Mutating a minibinder against a sea star MD-2-related protein

The binder covered a largely hydrophobic surface of the target, formed by a strand rich in tryptophan and by the loops nearby. The target was an MD-2-related lipid-recognition domain-containing protein from Valvatida, and the binder was a 72-residue minibinder that approached it with five strands.

Target sequence: MNFSMYISTLCLVAAALVYEDASAINIEEYASSSDCSSGGAPLKGSFSLNPTGPNSVWVSIDAHVDEELDSPLKAVVKIQRKVFWWWITMPCVSDYGSCTYQDMCQFLPPAYNGPPGSCPAPLQDLPSCQCPLRTGTYSVKSDIDIPSIKIPSWLISGNYWAQIKLYKNSREVGCNEIYFSV

Starting binder sequence: GKEYFVVVVKEGDTLYVNLQVKEGDEPNEIVAFVEYDADELDDVIDAIEDNGFELIFEFDEDEDGLFIFKLQ

In silico complex, binder last:
């Protein structure tokens, strides 16, 4: 679970930021992402979220990396909330909302008891678990408990769209987006 | 044509005010950002509305709030 949570954070930072605190915060229904990257982008993939309880979600990540991606790996997160027929950007306030992270490699799990890039069980088959992200196929399936994290109440229940774009030296290397309800 | 929105977030003692523009099919872009004290909320709302914006969404609790305005 802990390592799946780190990897899920790579693609799902935006979605996790829309959860309310301890009182029954839930993704209401199955949601699946779409790859929004250009055809030549080195990171291709998608993820899905399936609620499994009032504070838990099954996360499925399927991705492929065509070129080694090293630090710094910039992540630009955009979150929008539907208001009637408009999609309104939720600003970045205290690391909640549409925030930019200069190096998302910091959110990957630290090196485990093994050579650099090694992955702990049950993730042994992944190409790597830290930056540099090695080429290959990444498949992660895990049930994640979403603990009572205090989420600002202004990120309330509603219909959301989230996008994460990854950049290496100003070049877009990946893009994923998802519509979900809280 | 461009559409303009103002989003006000109240969090604790601070108002976070941002102007957003929607152009084409791209996600809204924040083009200006200003902070005010939370006790100025009524004055900030009045100023926003005086500039032709109409309130389209309101969530207001004692410590937290979200106000969204659209330029008519």
């Amino acid at each position: 679970m802990n390592f799946s949570m780190y990897i899920s954070t790579l693609c799902l930072v935006a979605a996790a930021l829309v959860y309310e605190d301890a009182s029954a915060i839930n993704i209401e229904e199955y949601a699946s992402s779409s790859d929004c990257s250009s055809g030549g982008a080195p990171l291709k993939g998608s993820f899905s979220l399936n609620p499994t309880g009032p504070n838990s979600v099954w996360v499925s990540i399927d991705a492929h990396v065509d070129e080694e991606l090293d630090s710094p790996l910039k992540a630009v997160v955009k979150i929008q909330r539907k208001v009637f027929w408009w999609w309104i950007t939720m600003p970045c306030v205290s690391d909640y909302g549409s925030c930019t992270y200069q190096d998302m490699c910091q959110f990957l799990p630290p090196a485990y008891n093994g050579p650099p890039g090694s992955c702990p069980a049950p993730l042994q088959d992944l190409p790597s678990c830290q930056c540099p992200l090695r080429t290959g196929t990444y498949s992660v399936k895990s049930d994640i408990d979403i603990p009572s994290i205090k989420i600002p109440s202004w990120l309330i229940s509603g219909n959301y769209w989230a996008q994460i774009k990854l950049y290496k030296n100003s070049r877009e290397v990946g893009c994923n987006e998802i519509y979900f309800s809280v | 044509g461009k559409e303009y929105f103002v989003v006000v977030v109240k969090e604790g003692d601070t108002l976070y005010v941002n102007l957003q523009v929607k152009e084409g099919d791209e996600p809204n872009e924040i083009v200006a950002f200003v902070e005010y004290d939370a006790d100025e909320l009524d004055d900030v709302i009045d100023a926003i509305e005086d500039n032709g914006f109409e309130l389209i969404f309101e969530f207001d609790e004692d410590e937290d709030g979200l106000f969204i305005f659209k330029l008519q």

Structures and mutational effects alike were computed, and none was measured in an experiment. Each design carried a pair of mutations and was compared with the reference, meaning the best design up to that point, initially the starting binder. Mutations always refer to the binder.

Design 1 combined p.Phe5Met in strand 1 with p.Pro27Glu in a loop, and it scored far below the reference. Phe5 had rested against target Trp86 and Ile88, and Pro27 against target Trp161. Both mutations exchanged a rigid ring for a flexible chain, which may have suited these nonpolar partners poorly. No reliable complex emerged to show the new contacts.

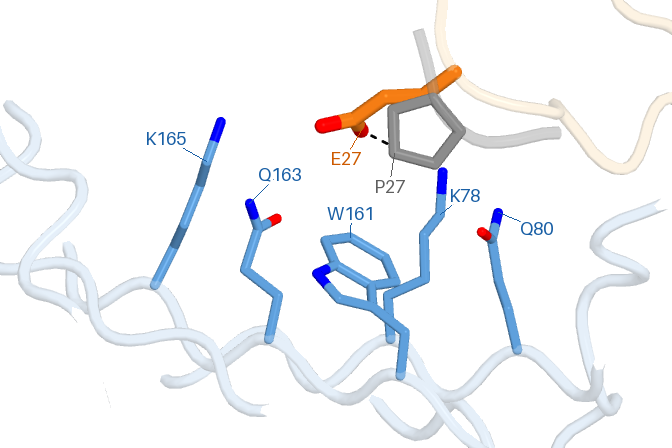
The site of p.Pro27Glu near target Lys78, Gln80 and Trp161, with the old side chain gray, the new one orange and target residues blue. Only one of the repeated predictions is pictured each time, with dashes for its possible hydrogen bonds; a bond that most other predictions lack is treated as absent in the text.

Design 2 carried p.Ile56Glu in strand 4 and p.Asp64Asn in strand 5. By the model it was much less likely to bind, and its position on the target was uncertain. Ile56 had lain against target Trp86, where a carboxylate would be a poor substitute for hydrocarbon. Asp64 had hydrogen-bonded to target Ser153, and removing its charge could have weakened that bond.

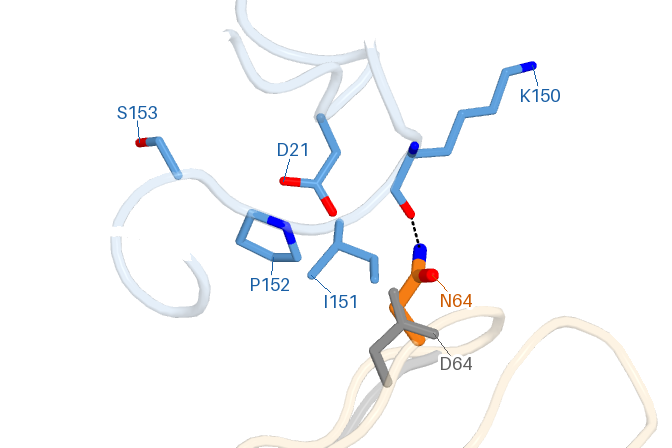
The site of p.Asp64Asn, with target Lys150, Pro152 and Ser153.

In design 3, p.Ala32Lys in strand 3 and p.Gly52Asn in a loop were predicted to stabilize the complex. Neither position touched the target consistently, before or after, although binder Phe57 gained a contact with target Ile156. The benefit may have been indirect, since the contacts at the mutated sites did not explain it. Both mutations were kept, and this design became the reference.

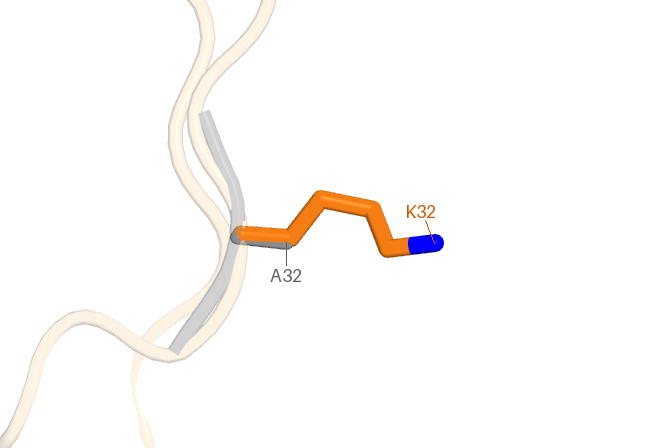
The site of p.Ala32Lys, with the old binder laid onto the new pose and no target residue near enough to draw.

Design 4 paired the loop mutation p.Asn28Ala with p.Ile30Leu in strand 3 and was expected to be a much weaker binder. Asn28 had bonded through its side chain to the backbone of target Trp87, and through its own backbone to target Thr89. Alanine cannot make the first of these bonds, while leucine would reshape the surface that Ile30 presented to target Thr89 and Pro91. The model found no dependable arrangement for the complex.

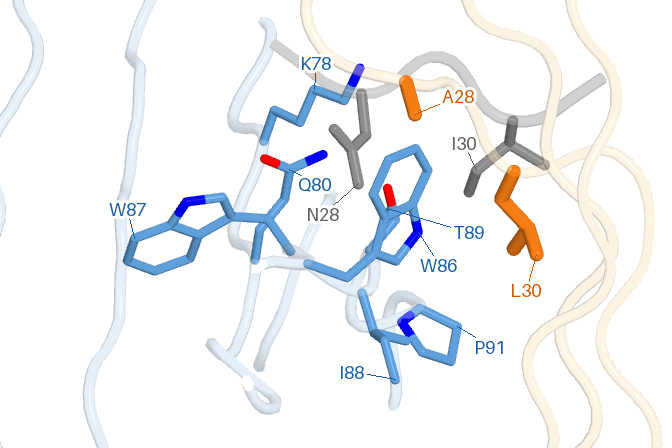
The sites of p.Asn28Ala and p.Ile30Leu, with target Trp87, Ile88, Thr89 and Pro91.

Design 5, with p.Glu11Asp in strand 1 and p.Ile68Gln in strand 5, scored about level with the reference. The shorter acid preserved both the contact with target Val93 and the hydrogen bond to target Ser94. Gln68 only grazed target Ile88 and its neighbors, whereas isoleucine had packed against Ile88, suggesting that this contact contributed little. Neither mutation was retained.

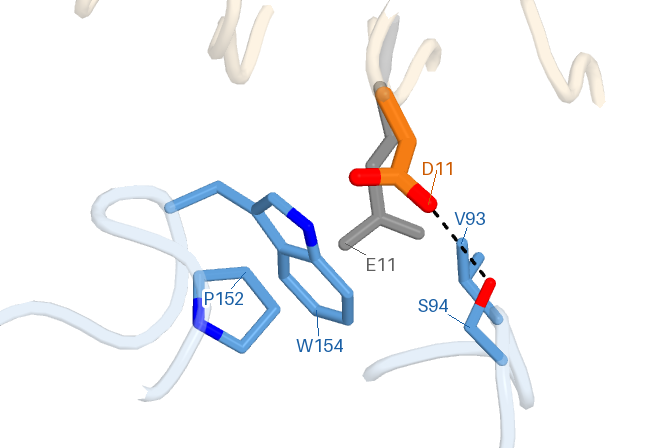
The site of p.Glu11Asp, with target Val93, Ser94 and Trp154.

Design 6 introduced p.Val7Lys in strand 1 and p.Phe59Tyr in strand 4, which together were predicted to destabilize the complex severely. Val7 had met target Pro91, and Phe59 had lain against target Ser153, Trp154 and Ile156. Burying either a charge or a hydroxyl at these mostly nonpolar sites could be costly, but the binder was not placed reliably enough to tell.

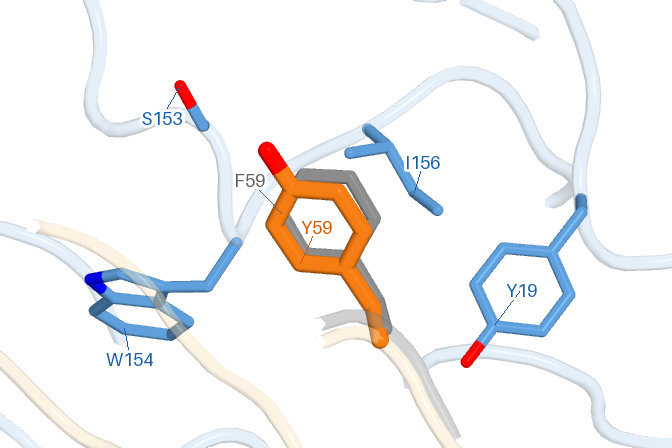
The p.Phe59Tyr variant laid onto the earlier pose, with target Ser153, Trp154 and Ile156.

With p.Glu11Arg and p.Pro27Ser, design 7 fell far below the reference and had no well-defined binding mode. Arginine reversed the charge of the side chain that had bonded to target Ser94. Serine removed the ring that, in this reference, touched target Lys78 and Trp161, and it may also have loosened the binder loop.

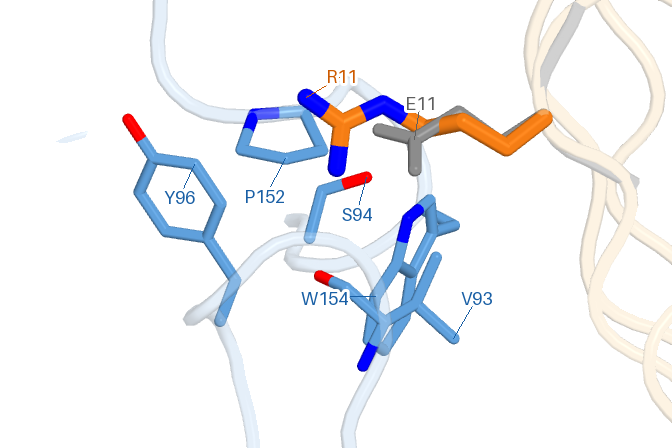
The p.Glu11Arg variant laid onto the earlier pose, with target Val93, Ser94 and Tyr96.

Design 8 contained p.Glu3Asp in strand 1 and p.Phe59Val, and it was expected to be a weaker binder. Glu3 had hydrogen-bonded to target Trp86, a bond the shorter aspartate did not maintain. Val59 still reached target Ser153 but no longer Trp154 or Ile156. Nearby contacts shifted, with binder Leu66 meeting target Trp154 and binder Phe57 leaving target Ile156. Lost reach at either mutated site could account for the decline.

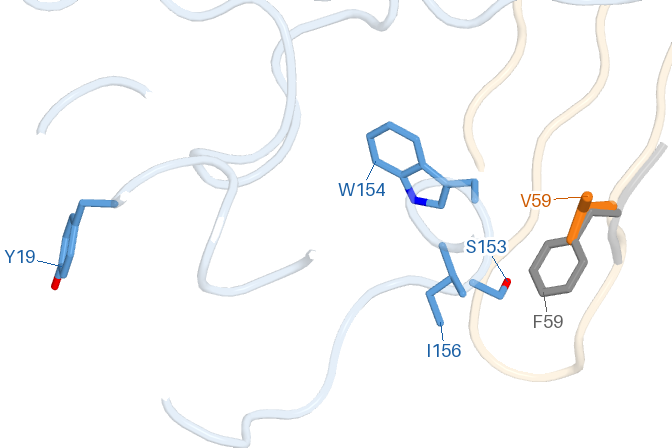
The site of p.Phe59Val, with target Ser153, Trp154 and Ile156.

In design 9, p.Phe59Ile and p.Ile68Val left the predicted stability of the complex essentially unchanged. Val68 kept the contact with target Ile88. Ile59, like valine, touched only target Ser153, while binder Leu66 again met target Trp154 and binder Glu11 switched its hydrogen bond from target Ser94 to Trp154. The aromatic ring thus appeared dispensable in this combination, perhaps because other residues compensated. The reference stayed in place.

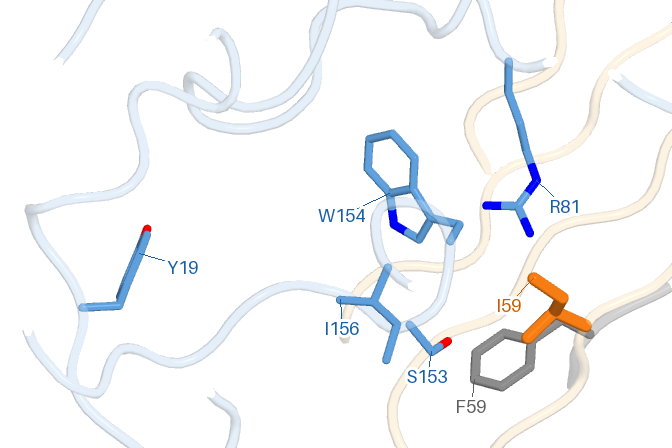
The site of p.Phe59Ile, with target Arg81, Ser153, Trp154 and Ile156.

Design 10 joined p.Asn18Tyr in strand 2 to p.Phe59Ile and was, by the model, far less likely to bind. Tyr18 kept the contact of asparagine with target Pro91 and added a hydrogen bond to the backbone of target Cys92. However, Ile59 again touched only target Ser153, binder Pro27 lost target Trp161, and binder Phe57 lost target Ile156. Because Ile59 had been tolerated in design 9, the bulky tyrosine was the likelier cause, though it was never tested alone.

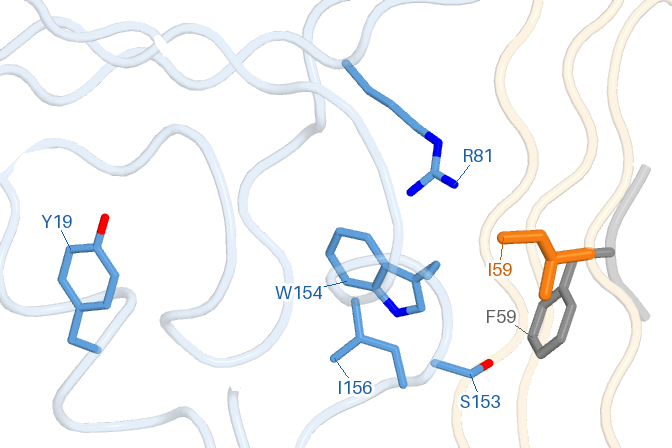
The site of p.Phe59Ile in design 10, with target Tyr19, Ser153, Trp154 and Ile156.

Design 11 made the substitutions p.Asn28Gln and p.Ile56Leu, and it scored far below the reference, with no trustworthy placement. Glutamine retained the amide but lengthened it by one carbon, possibly spoiling the bond to the backbone of target Trp87. Leucine moved the branch point of a side chain that had fitted against target Val83 and Trp86. Similar chemistry did not guarantee a similar fit.

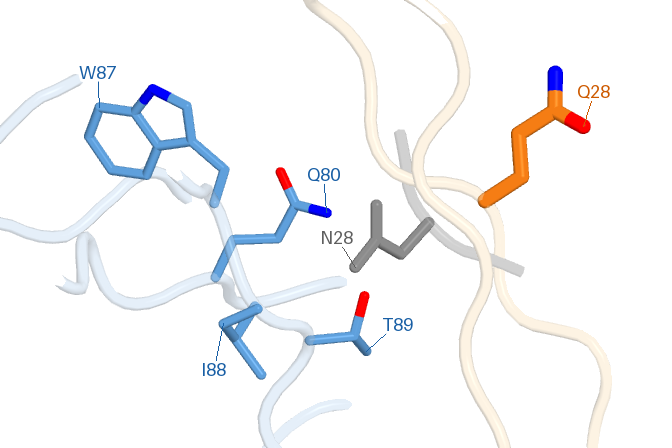
The p.Asn28Gln variant laid onto the earlier pose, with target Trp87, Ile88 and Thr89.

Design 12 brought together p.Val9Arg in strand 1 and p.Pro27Ile, and a much weaker binder was predicted. Val9 had sat among target Pro91, Val93 and Trp154, a nonpolar cluster probably ill suited to a long, charged side chain. Isoleucine kept position 27 hydrophobic but lacked the backbone constraint of proline. The binder's position could not be resolved.

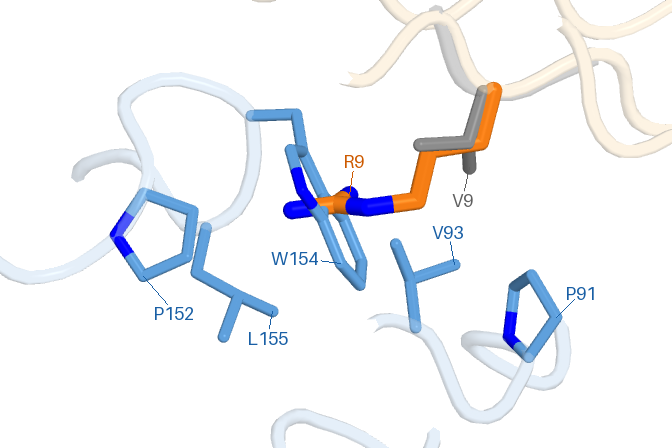
The p.Val9Arg variant laid onto the earlier pose, with target Pro91, Val93 and Trp154.

Design 13, bearing p.Lys10Arg in strand 1 and p.Phe33Arg in strand 3, scored above the reference. Lys10 had only brushed target Trp154, and Phe33 target Pro91 and Cys92, and neither arginine made a lasting contact. Elsewhere, binder Asp64 gained a hydrogen bond to the backbone of target Trp154. Changes at the margin may have let the binder settle more favorably, though their separate shares were unknown. Both were carried forward into the new reference.

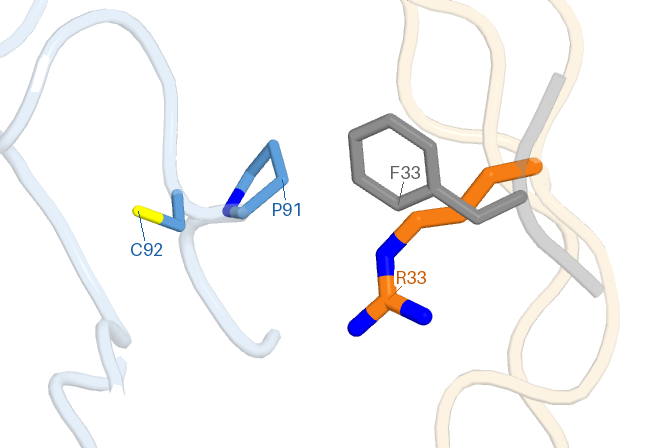
The site of p.Phe33Arg, with target Pro91 and Cys92.

In design 14, p.Tyr16Val in strand 2 and p.Asn28Tyr were predicted to destabilize the complex greatly. Val16 kept the contact with target Val93 and added Pro91. Tyr28 leaned on target Trp87 but lost both hydrogen bonds that asparagine had made to the target strand. Binder Arg33 gained a bond to the backbone of target Cys92, while binder Asp64 lost its bond to target Trp154. The new contacts apparently did not make up for those lost.

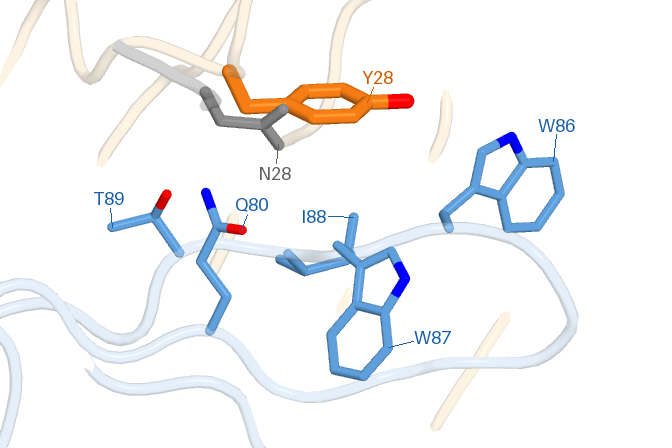
The site of p.Asn28Tyr, with target Trp86, Trp87 and Thr89.

Design 15 combined p.Val7Ile with p.Asp64Ile. It was expected to bind much more weakly, and no credible complex was obtained. Asp64 had bonded to the backbone of target Ser153 and Trp154, which an isoleucine side chain cannot do. The extra carbon at position 7 might also have crowded target Pro91.

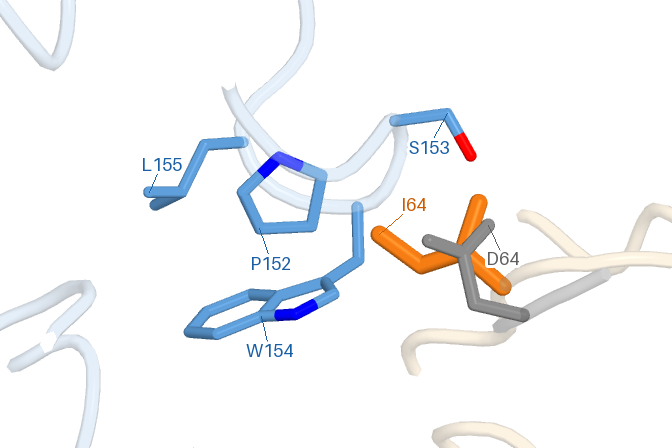
The p.Asp64Ile variant laid onto the earlier pose, with target Pro152, Ser153 and Trp154.

Design 16 carried p.Glu11His and p.Asn28Ser and scored below the reference. His11 touched target Val93 and Pro152 but lacked the bond to Ser94. Ser28 preserved hydrogen bonding to target Trp87 and Thr89, which may explain why the decline was milder than in the other designs mutated there. The contact of binder Pro27 with target Trp161 and the bond from binder Asp64 to target Trp154 were both lost.

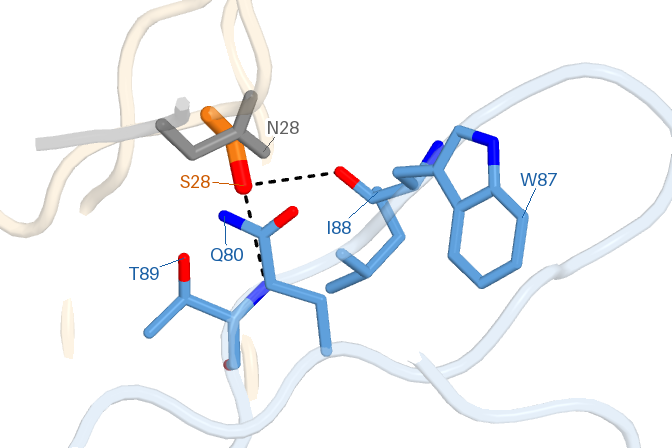
The site of p.Asn28Ser, with target Gln80, Trp87 and Thr89.

Design 17, with p.Gln20Met in strand 2 and p.Asp64Glu, was much less likely to bind by the model, which could not place it with confidence. Methionine removed the amide that had bonded to the backbone of target Thr89. Glutamate kept the charge at position 64 but may have been too long for the backbone of target Ser153 and Trp154.

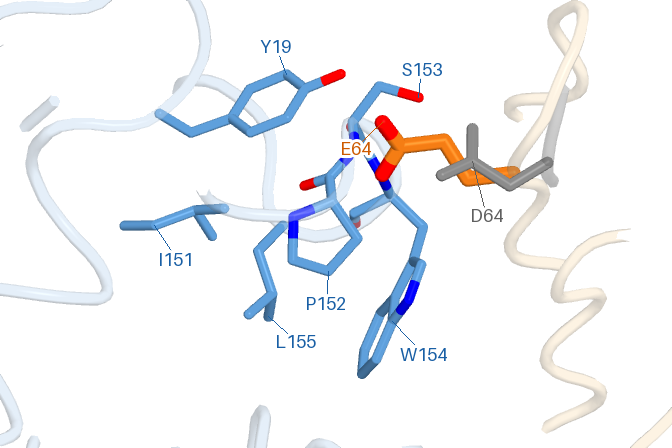
The p.Asp64Glu variant laid onto the earlier pose, with target Ser153, Trp154 and Leu155.

The best design overall was design 13, which carried p.Lys10Arg, p.Ala32Lys, p.Phe33Arg and p.Gly52Asn. It scored far above the starting binder, and its interface was predicted with confidence.

Final binder sequence: GKEYFVVVVREGDTLYVNLQVKEGDEPNEIVKRVEYDADELDDVIDAIEDNNFELIFEFDEDEDGLFIFKLQ

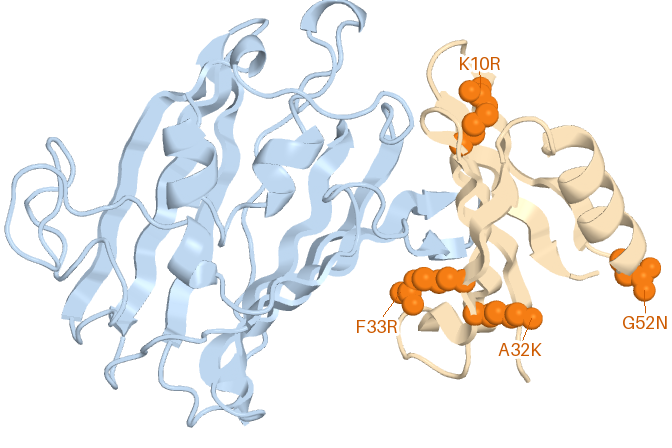
The whole final complex, with the target pale blue, the binder pale orange and side chains that differ from the start as orange spheres.

The predictions favored a binder that covered the target's nonpolar surface while hydrogen-bonding to its exposed backbone. Binder Phe5, Ile56 and Phe57 covered the region of target Val83, Trp86 and Ile88, binder Val7, Val9 and Ile30 surrounded target Pro91, and binder Pro27 met target Trp161. The backbone bonds came from binder Gln20 and Asn28 at target Trp87 and Thr89, and from binder Asp64 at target Ser153 and Trp154. Every design that replaced Pro27, Asn28, Ile56 or Asp64 scored lower, although each also carried a second mutation.

Binder positions 11, 59 and 68 were more forgiving, accepting aspartate, isoleucine and valine or glutamine, respectively, in the combinations tried. On this evidence, the predictions favored keeping the short polar side chains at 28 and 64, avoiding charges at the hydrophobic contacts and extra bulk at 18, and seeking gains through polar or basic residues at positions that made little direct contact with the target.